# Mutating a helical minibinder against an aminoalkylphosphonate N-acetyltransferase

The binder covered a patch of a Bacillota aminoalkylphosphonate N-acetyltransferase where the end of a helix and the following loop lie beside several strands. Nonpolar side chains lined this surface, with polar and charged ones nearby. All structures were predicted, and each mutation's effect came from comparing computed interfaces, not from measurement.

Target sequence: MLRSLTLADMSAIRHINDVSLGYPVTLETTEKQFQKIAQNPKHMLRGFEDHSSQQIIGYVHAEVYESLYSEAGLNVLALAVLPNFQGLGIGKALMQGLEEQAKVAGFAFIRLNSGSHRKEAHAFYQQLGYKGDKTQLRFIKEL

Starting binder: NVLDELYQLYEQYAESNENPNVVFWYLAQFIEDAKESGELTEEEYEELIELIRELRARYKAKEKQ

The two are predicted to dock like this:
């Protein structure tokens, strides 16, 4: 079941980020970031609740994507589903819910990056109609 | 009620000079949350989503004038 996230969901979100995305951070860090993000109108968060446990087992996080040369769209920052719940259409439900709401809002596109090694994720997005038309290098500098 | 809260949110964001897509996103999110909490029937939800679409269409028509 798709729903909004609350602070109480952050224990589940922390766990998903650890086991599905490989980002082991403290619950305190996750809660602090959530409190900031939840109040930011340019960030969008949706969870998928497992009916039997009433726990969040997957989520999607997007941000408004703006530039000087295009209409506004969304950039997907995270899409994650607990390993034991993968292959059940949950990722599809999260993305389609995001797409439907983005259409109502009038956003022109949804875009994302996926690591070059993530072949299953690429196939997943292509089946949802995303075009994997560009390859990019990520450049990063710590400050 | 949900309709009154929807208009209150719209007015709040309209005064903020926020990106219109963000405004309509939050209106849609509010309606989704109200449906999930049981405050709206499926029919009421669809009516309010259609209202959001109409408001956005009117906004776009004004921008082209």
């Amino acid at each position: 079941m798709l729903r909004s996230l609350t602070l109480a969901d952050m224990s589940a979100i922390r766990h998903i980020n650890d086991v599905s995305l490989g980002y082991p951070v403290t619950l305190e860090t996750t809660e602090k970031q959530f409190q900031k993000i939840a109040q930011n109108p340019k960030h969008m968060l949706r969870g998928f609740e497992d009916h039997s446990s009433q726990q969040i087992i997957g989520y999607v996080h997007a941000e408004v994507y703006e530039s000087l040369y295009s209409e506004a769209g969304l950039n997907v920052l995270a899409l994650a589903v607990l390993p034991n719940f993968q292959g059940l259409g949950i990722g599809k439900a999260l993305m389609q819910g995001l797409e439907e709401q983005a259409k109502v809002a009038g956003f022109a596109f949804i875009r994302l990056n996926s690591g070059s090694h993530r072949k299953e994720a690429h196939a997943f997005y292509q089946q949802l109609g995303y075009k994997g038309d560009k390859t990019q290098l990520r450049f990063i500098k710590e400050l | 009620n949900v309709l009154d809260e929807l208009y209150q949110l719209y007015e709040q964001y309209a005064e903020s000079n926020e990106n219109p897509n963000v405004v309509f996103w939050y209106l849609a999110q509010f309606i989704e949350d109200a449906k999930e909490s049981g405050e709206l029937t499926e029919e009421e939800y669809e009516e309010l989503i259609e209202l959001i679409r109409e408001l956005r269409a009117r906004y776009k028509a004004k921008e082209k004038q």

The binder's second helix made most of the contacts, while its third lay against the end of the target helix. Each variant was made from the incumbent, the best binder up to that point.

## p.Trp25Phe and p.Gln29Glu

Binder Trp25 nestled among target residues including Met44, Leu74 and Phe107, while binder Gln29 hydrogen-bonded to target Ser4 and Gln101. The variant ranked worse than the starting design. It could not be placed reliably, so the effects of the smaller ring and the added charge remained unresolved.

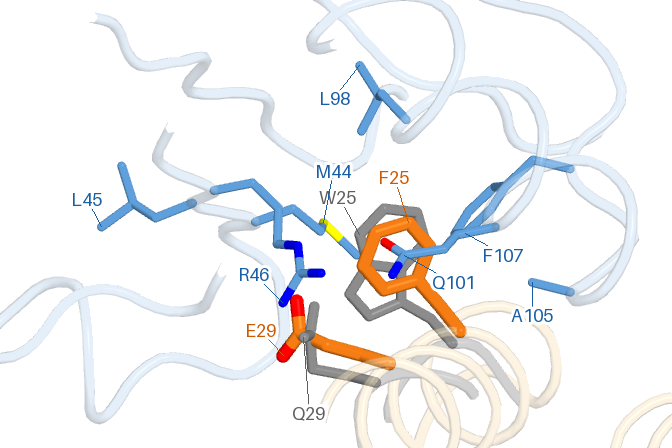
Binder p.Trp25Phe and p.Gln29Glu, with old side chains in gray, new ones in orange, and target residues including Met44, Arg46 and Phe107 in blue. The close-ups each come from a single predicted structure, whose polar contacts are dashed; only those that persist from model to model count as bonds in the text.

## p.Asn21Ser and p.Ile52Tyr

Binder Asn21 hydrogen-bonded to the backbone of target Ala105 and Gly106, and binder Ile52 rested on target Val104. Predicted binding was greatly reduced, and no dependable arrangement emerged. Serine may have been too short, or tyrosine too bulky.

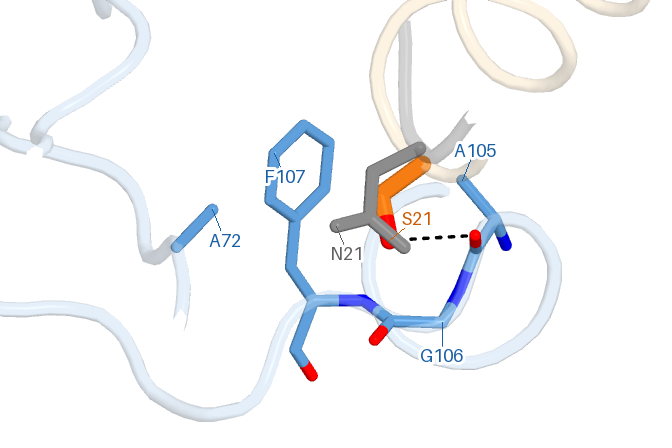
Binder p.Asn21Ser beside target Ala105, Gly106 and Phe107.

## p.Val22Tyr and p.Asp33Ser

Binder Val22 touched target Pro41; binder Asp33 hydrogen-bonded to target Ser4 and formed a salt bridge with target Arg46. The pair was predicted to destabilize the complex severely. The binder's position became uncertain, possibly through crowding by tyrosine, although the serine may have contributed.

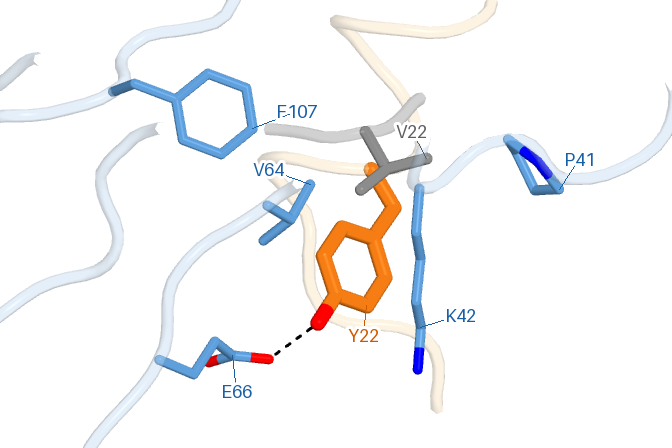
Binder p.Val22Tyr among target Pro41, Lys42, Val64 and Phe107.

## p.Asn21Asp and p.Trp25Asn

Binder Asn21 engaged the backbone at the end of the target helix, and binder Trp25 filled the adjacent nonpolar hollow. Predicted affinity decreased sharply, leaving no trustworthy geometry. Asparagine probably filled the hollow poorly, and aspartate, which cannot donate a side-chain hydrogen bond, may have been unwelcome beside backbone carbonyls.

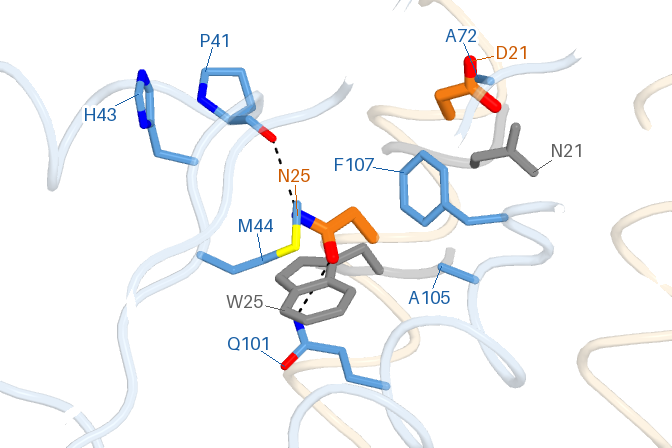
Binder p.Asn21Asp and p.Trp25Asn with target Met44, Ala105 and Phe107.

## p.Asn21Pro and p.Trp25Phe

These mutations again replaced binder Asn21, bonded to the target backbone, and binder Trp25, seated in the hollow. The variant ranked better and became the incumbent.

Binder Pro21 lay against target Gly106 and Phe107, and binder Phe25 contacted target Met44, Val64, Leu74, Ala105 and Phe107. Binder Asn19 gained a hydrogen bond to target Glu66, and binder Glu18 gained a salt bridge to target Lys42 while approaching the like charge of Glu66. Some contacts disappeared, including the bond from binder Gln29 to target Ser4.

Proline often suits the start of a helix, and together with the smaller ring it may have let the binder settle differently. Neither mutation could be credited alone.

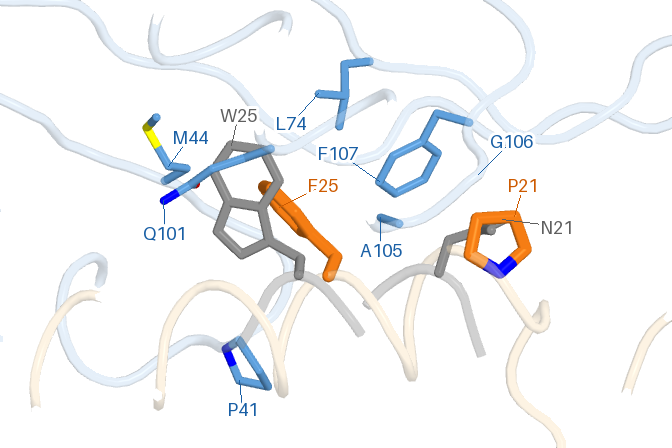
Binder p.Asn21Pro and p.Trp25Phe with target Met44, Leu74, Gly106 and Phe107.

## p.Glu36Asn

Binder Glu36 touched target Arg3, hydrogen-bonded to the side chain and backbone of target Ser4, and paired with the charge of target Arg46. The mutation was predicted to weaken binding greatly. No reliable placement remained, but a shorter, neutral side chain probably could not maintain this network.

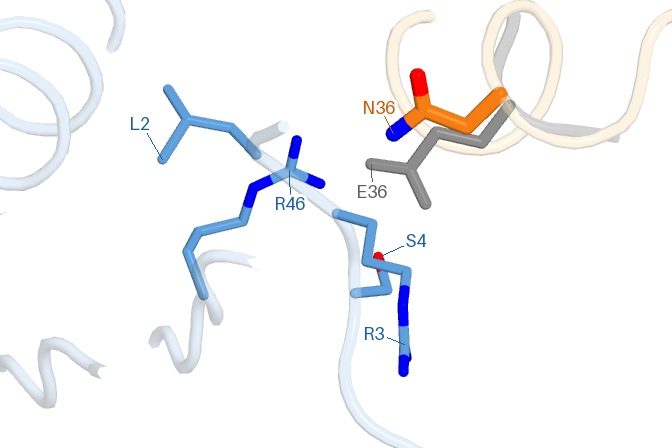
Binder p.Glu36Asn, overlaid on the earlier design's pose, with target Arg3, Ser4 and Arg46.

## p.Arg53Val

Binder Arg53, in the third helix, only grazed target Val104. The variant ranked far worse, and its position on the target was uncertain. So slight a contact did not explain the loss; valine's low helix propensity may have affected the binder itself.

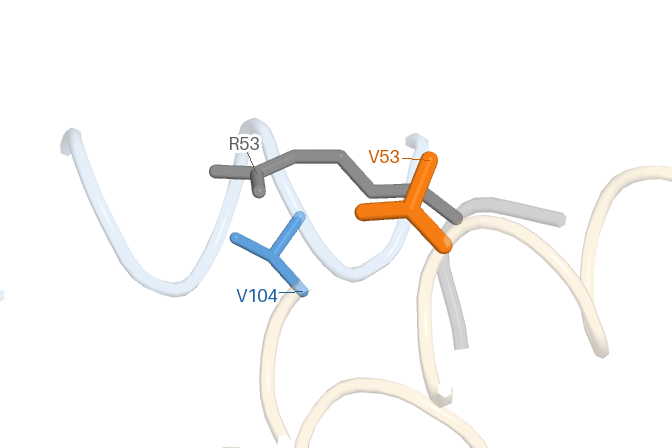
Binder p.Arg53Val near target Val104.

## p.Gln29Ser and p.Ile49Tyr

Binder Gln29 now leaned on target Met44, and binder Ile49 on target Val104. Predicted affinity fell steeply, with no dependable model of the contacts. Serine could have left a gap, or tyrosine could have crowded the target helix.

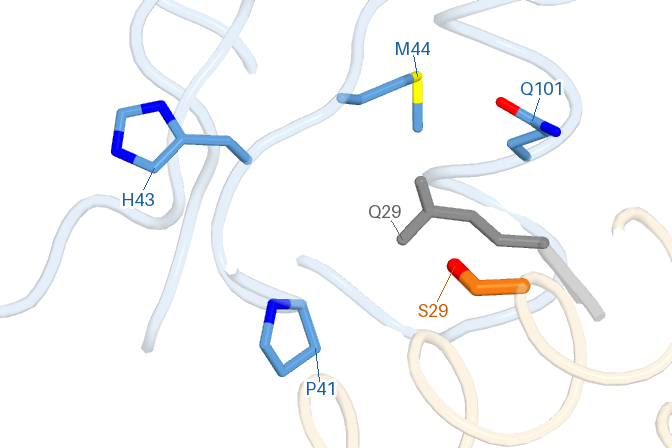
Binder p.Gln29Ser with target Pro41, Met44 and Gln101.

## p.Glu32Asn

Binder Glu32 lay along target Arg46 and formed a salt bridge with it. Its replacement was predicted to destabilize the complex markedly, and the binder could not be positioned with confidence. Besides lacking the charge, asparagine is shorter and less suited to helices, so lost reach or helix stability may have been responsible.

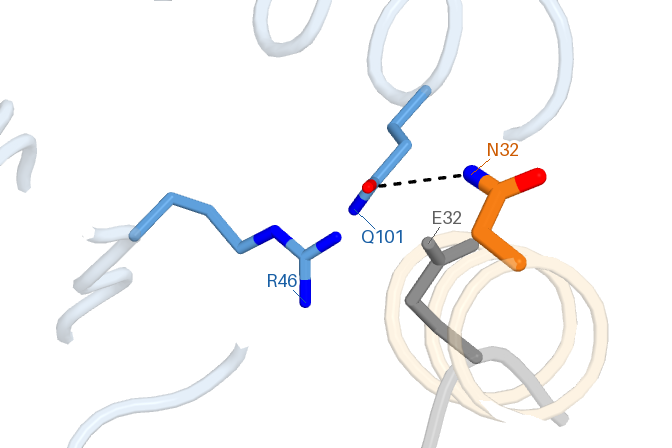
Binder p.Glu32Asn beside target Arg46 and Gln101.

## p.Asp33Thr

In the incumbent, binder Asp33 hydrogen-bonded to target Ser4. Predicted binding was improved, and the mutation was carried forward. The new threonine merely brushed Ser4, so the contacts did not account for the gain. Removing a negative charge near binder Glu32 and Glu36 may have eased repulsion along the helix.

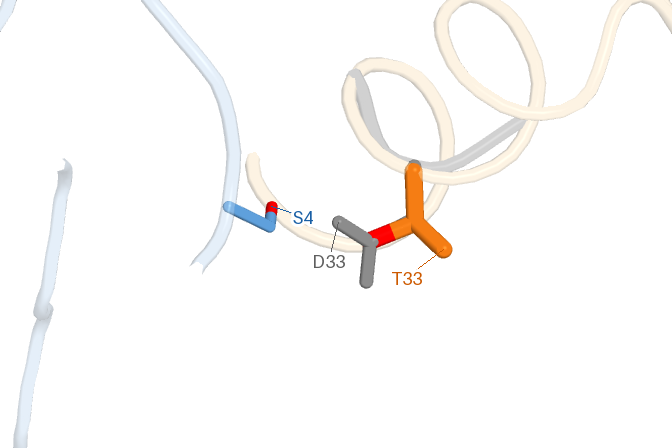
Binder p.Asp33Thr next to target Ser4.

## p.Ala28Val and p.Glu32Gln

Binder Ala28 scarcely reached target Val104, while binder Glu32 held its salt bridge to target Arg46. Together the mutations were predicted to strengthen binding, giving a new incumbent.

Binder Val28 contacted target Gln101 and Val104, and binder Arg53 also settled against Val104. Binder Gln32 still lay along target Arg46, without the salt bridge. Glutamine keeps the length that asparagine lacked, suggesting that reach mattered more than charge here. Valine's added packing may have helped, but the effects were not separated.

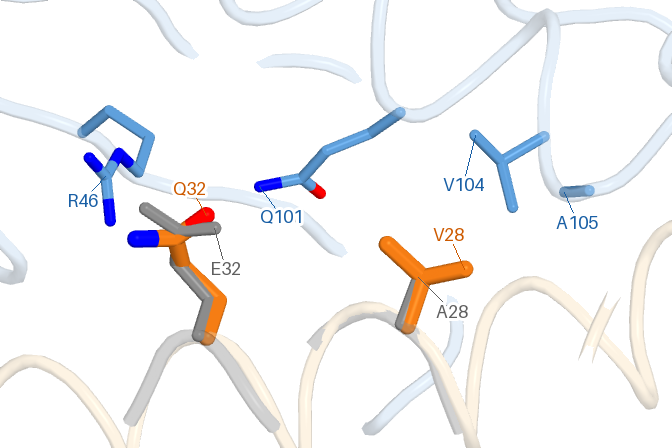
Binder p.Ala28Val and p.Glu32Gln with target Arg46, Gln101 and Val104.

## p.Arg56Leu

Binder Arg56 hydrogen-bonded to the backbone of target Lys103 and Val104 and touched target Gly106. With leucine, predicted affinity decreased. The new side chain only skimmed the helix end, and binder Val22 lost contact with target Phe107. Carbonyls exposed at a helix end accept hydrogen bonds, which probably made a nonpolar residue a poor partner.

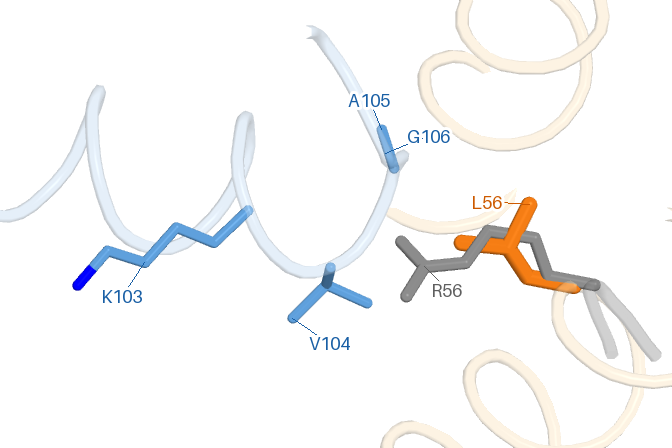
Binder p.Arg56Leu facing target Lys103, Val104, Ala105 and Gly106.

## p.Val28Leu and p.Gln29Glu

Binder Val28 sat against target Gln101 and Val104; binder Gln29 touched target Met44 and hydrogen-bonded to the backbone of target Pro41. This variant ranked worse.

Leucine additionally reached target Ala105, and glutamate formed a salt bridge with target Arg46. However, binder Glu36 lost its own bridge to that arginine, and binder Ile49 and Ile52 left target Val104. The new contacts apparently came at the expense of established ones.

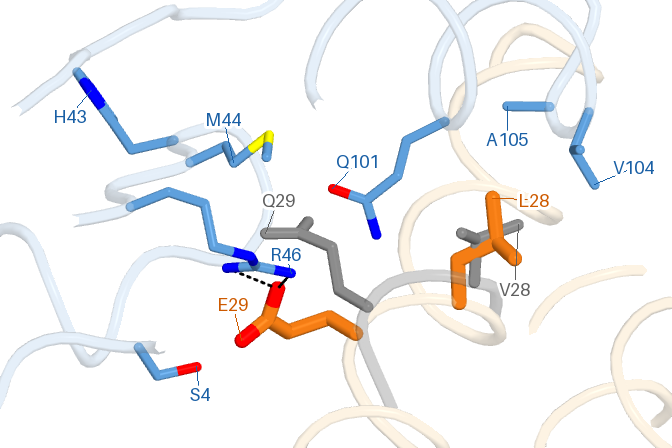
Binder p.Val28Leu and p.Gln29Glu with target Met44, Arg46, Val104 and Ala105.

## p.Gln29Glu and p.Arg53Lys

Binder Gln29 bonded to the backbone of target Pro41, and binder Arg53 rested on target Val104. Predicted binding was reduced. Lysine kept the Val104 contact, but glutamate only grazed target Gln101, and binder Phe25 lost target Val64 and Leu74. Removing glutamine's hydrogen-bond donor may have loosened the neighboring packing, though an effect of lysine was not excluded.

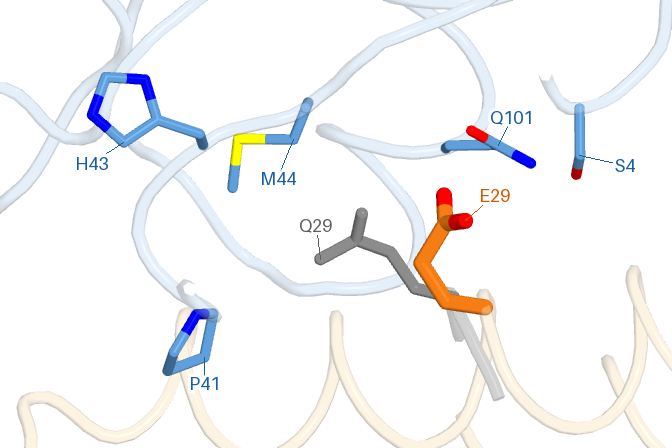
Binder p.Gln29Glu near target Pro41, Met44 and Gln101.

## p.Gln8Ala and p.Glu36Asn

Binder Gln8, in the first helix, had no persistent target contact, whereas binder Glu36 engaged target Arg3, Ser4 and Arg46. The combination was predicted to weaken binding. Asparagine kept only a hydrogen bond to Ser4, and binder Gln29 lost its bond to target Pro41. Given the earlier result for p.Glu36Asn alone, that mutation was the likelier cause.

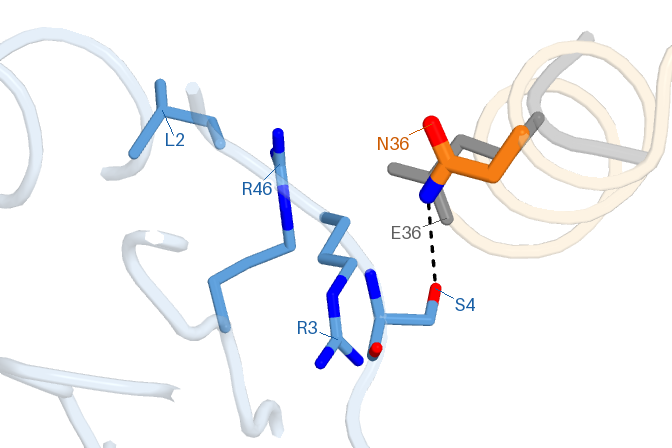
Binder p.Glu36Asn with target Leu2, Arg3, Ser4 and Arg46.

## p.Asn17Ile and p.Val28Leu

Binder Asn17 lay in a loop without lasting target contact, and binder Val28 met target Gln101 and Val104. Predicted affinity decreased. Isoleucine found no steady partner, while leucine again reached target Ala105, which binder Phe25 no longer touched. Both leucine variants thus lost packing elsewhere, hinting at excess bulk, although neither isolated the mutation.

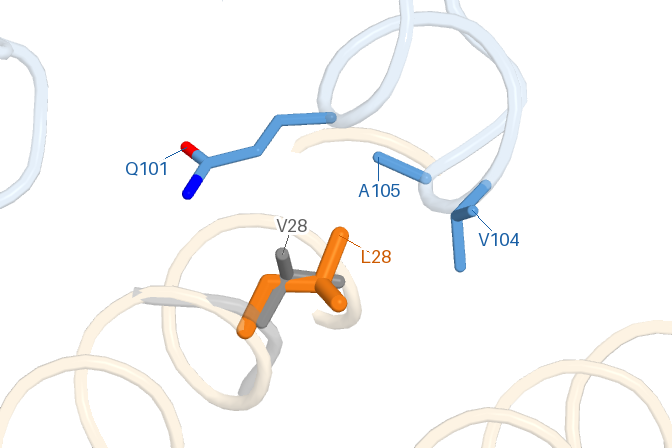
Binder p.Val28Leu against target Gln101, Val104 and Ala105.

## p.Asn19Arg and p.Phe24Val

Binder Asn19 hydrogen-bonded to target Glu66 and touched target Ala72; binder Phe24 covered target Ala105. The variant ranked far worse and yielded no reliable arrangement. Arginine may have been too long despite its complementary charge, or valine too small to replace the ring.

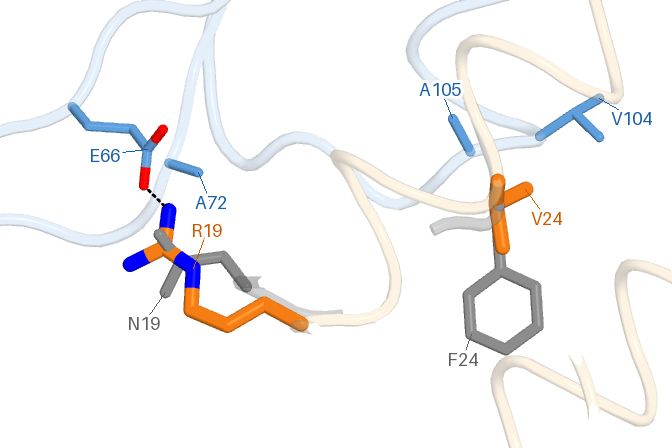
Binder p.Asn19Arg and p.Phe24Val with target Glu66, Ala72 and Ala105.

## p.Arg56Gln

Binder Arg56 capped the target helix through the backbone of Lys103 and Val104. Glutamine was predicted to destabilize the complex. It bonded instead to the backbone of target Val104 and Ala105, and binder Ile52 and Arg53 lost their packing against Val104. Hydrogen bonding alone seemed insufficient without arginine's length or charge.

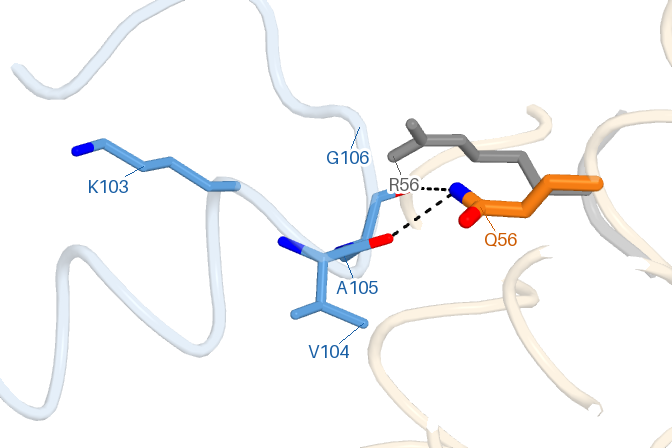
Binder p.Arg56Gln beside target Lys103, Val104, Ala105 and Gly106.

## p.Val22Tyr and p.Phe24Met

Binder Val22 sat among target Lys42, Val64 and Phe107, with binder Phe24 on target Ala105. Predicted binding was greatly reduced, and the new contacts could not be established. Both variants carrying this tyrosine fared badly, consistent with limited room, but each included another mutation.

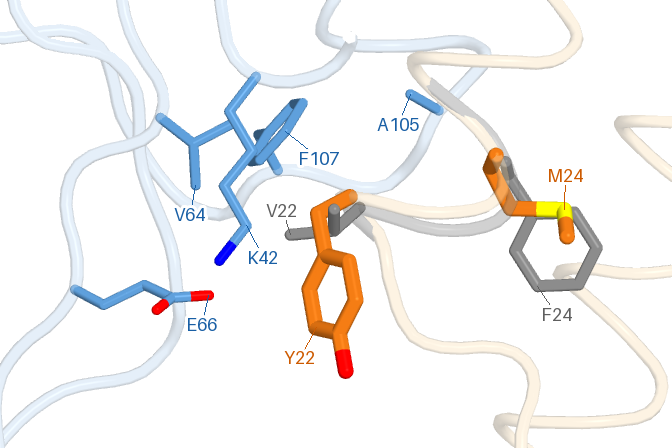
Binder p.Val22Tyr and p.Phe24Met with target Lys42, Val64, Ala105 and Phe107.

## The design with p.Asn21Pro, p.Trp25Phe, p.Ala28Val, p.Glu32Gln and p.Asp33Thr

The best design overall combined these mutations, all in the second helix. It ranked far better than the start, and its interface was predicted with confidence.

Final binder: NVLDELYQLYEQYAESNENPPVVFFYLVQFIQTAKESGELTEEEYEELIELIRELRARYKAKEKQ

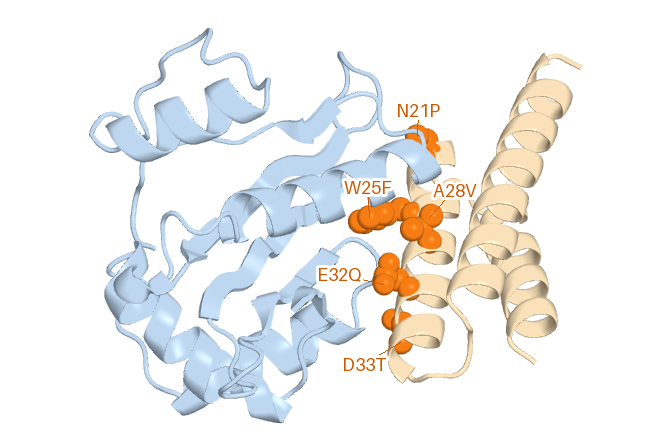
The whole final complex, with the target in pale blue, the binder in pale orange and side chains that differ from the start as orange spheres.

At the center, the predictions favored snug nonpolar packing: binder Phe25 in the hollow around target Met44, Val64, Leu74 and Phe107, flanked by binder Pro21, Val22, Phe24 and Val28. From the third helix, binder Ile49, Ile52 and Arg53 gathered around target Val104.

At the rim, they favored polar side chains with enough reach: binder Glu36 for target Ser4 and Arg46, binder Gln32 along that arginine, binder Gln29 for the backbone of target Pro41, and binder Arg56 at the end of the target helix. Threonine was preferred to aspartate at binder position 33.

Single mutations argued against asparagine at binder positions 32 and 36, valine at 53, and leucine or glutamine at 56. Less certainly, because the mutations came in pairs, the predictions disfavored tyrosine at binder positions 22, 49 and 52, leucine at 28, glutamate at 29, and loss of the aromatic ring at 24 or 25.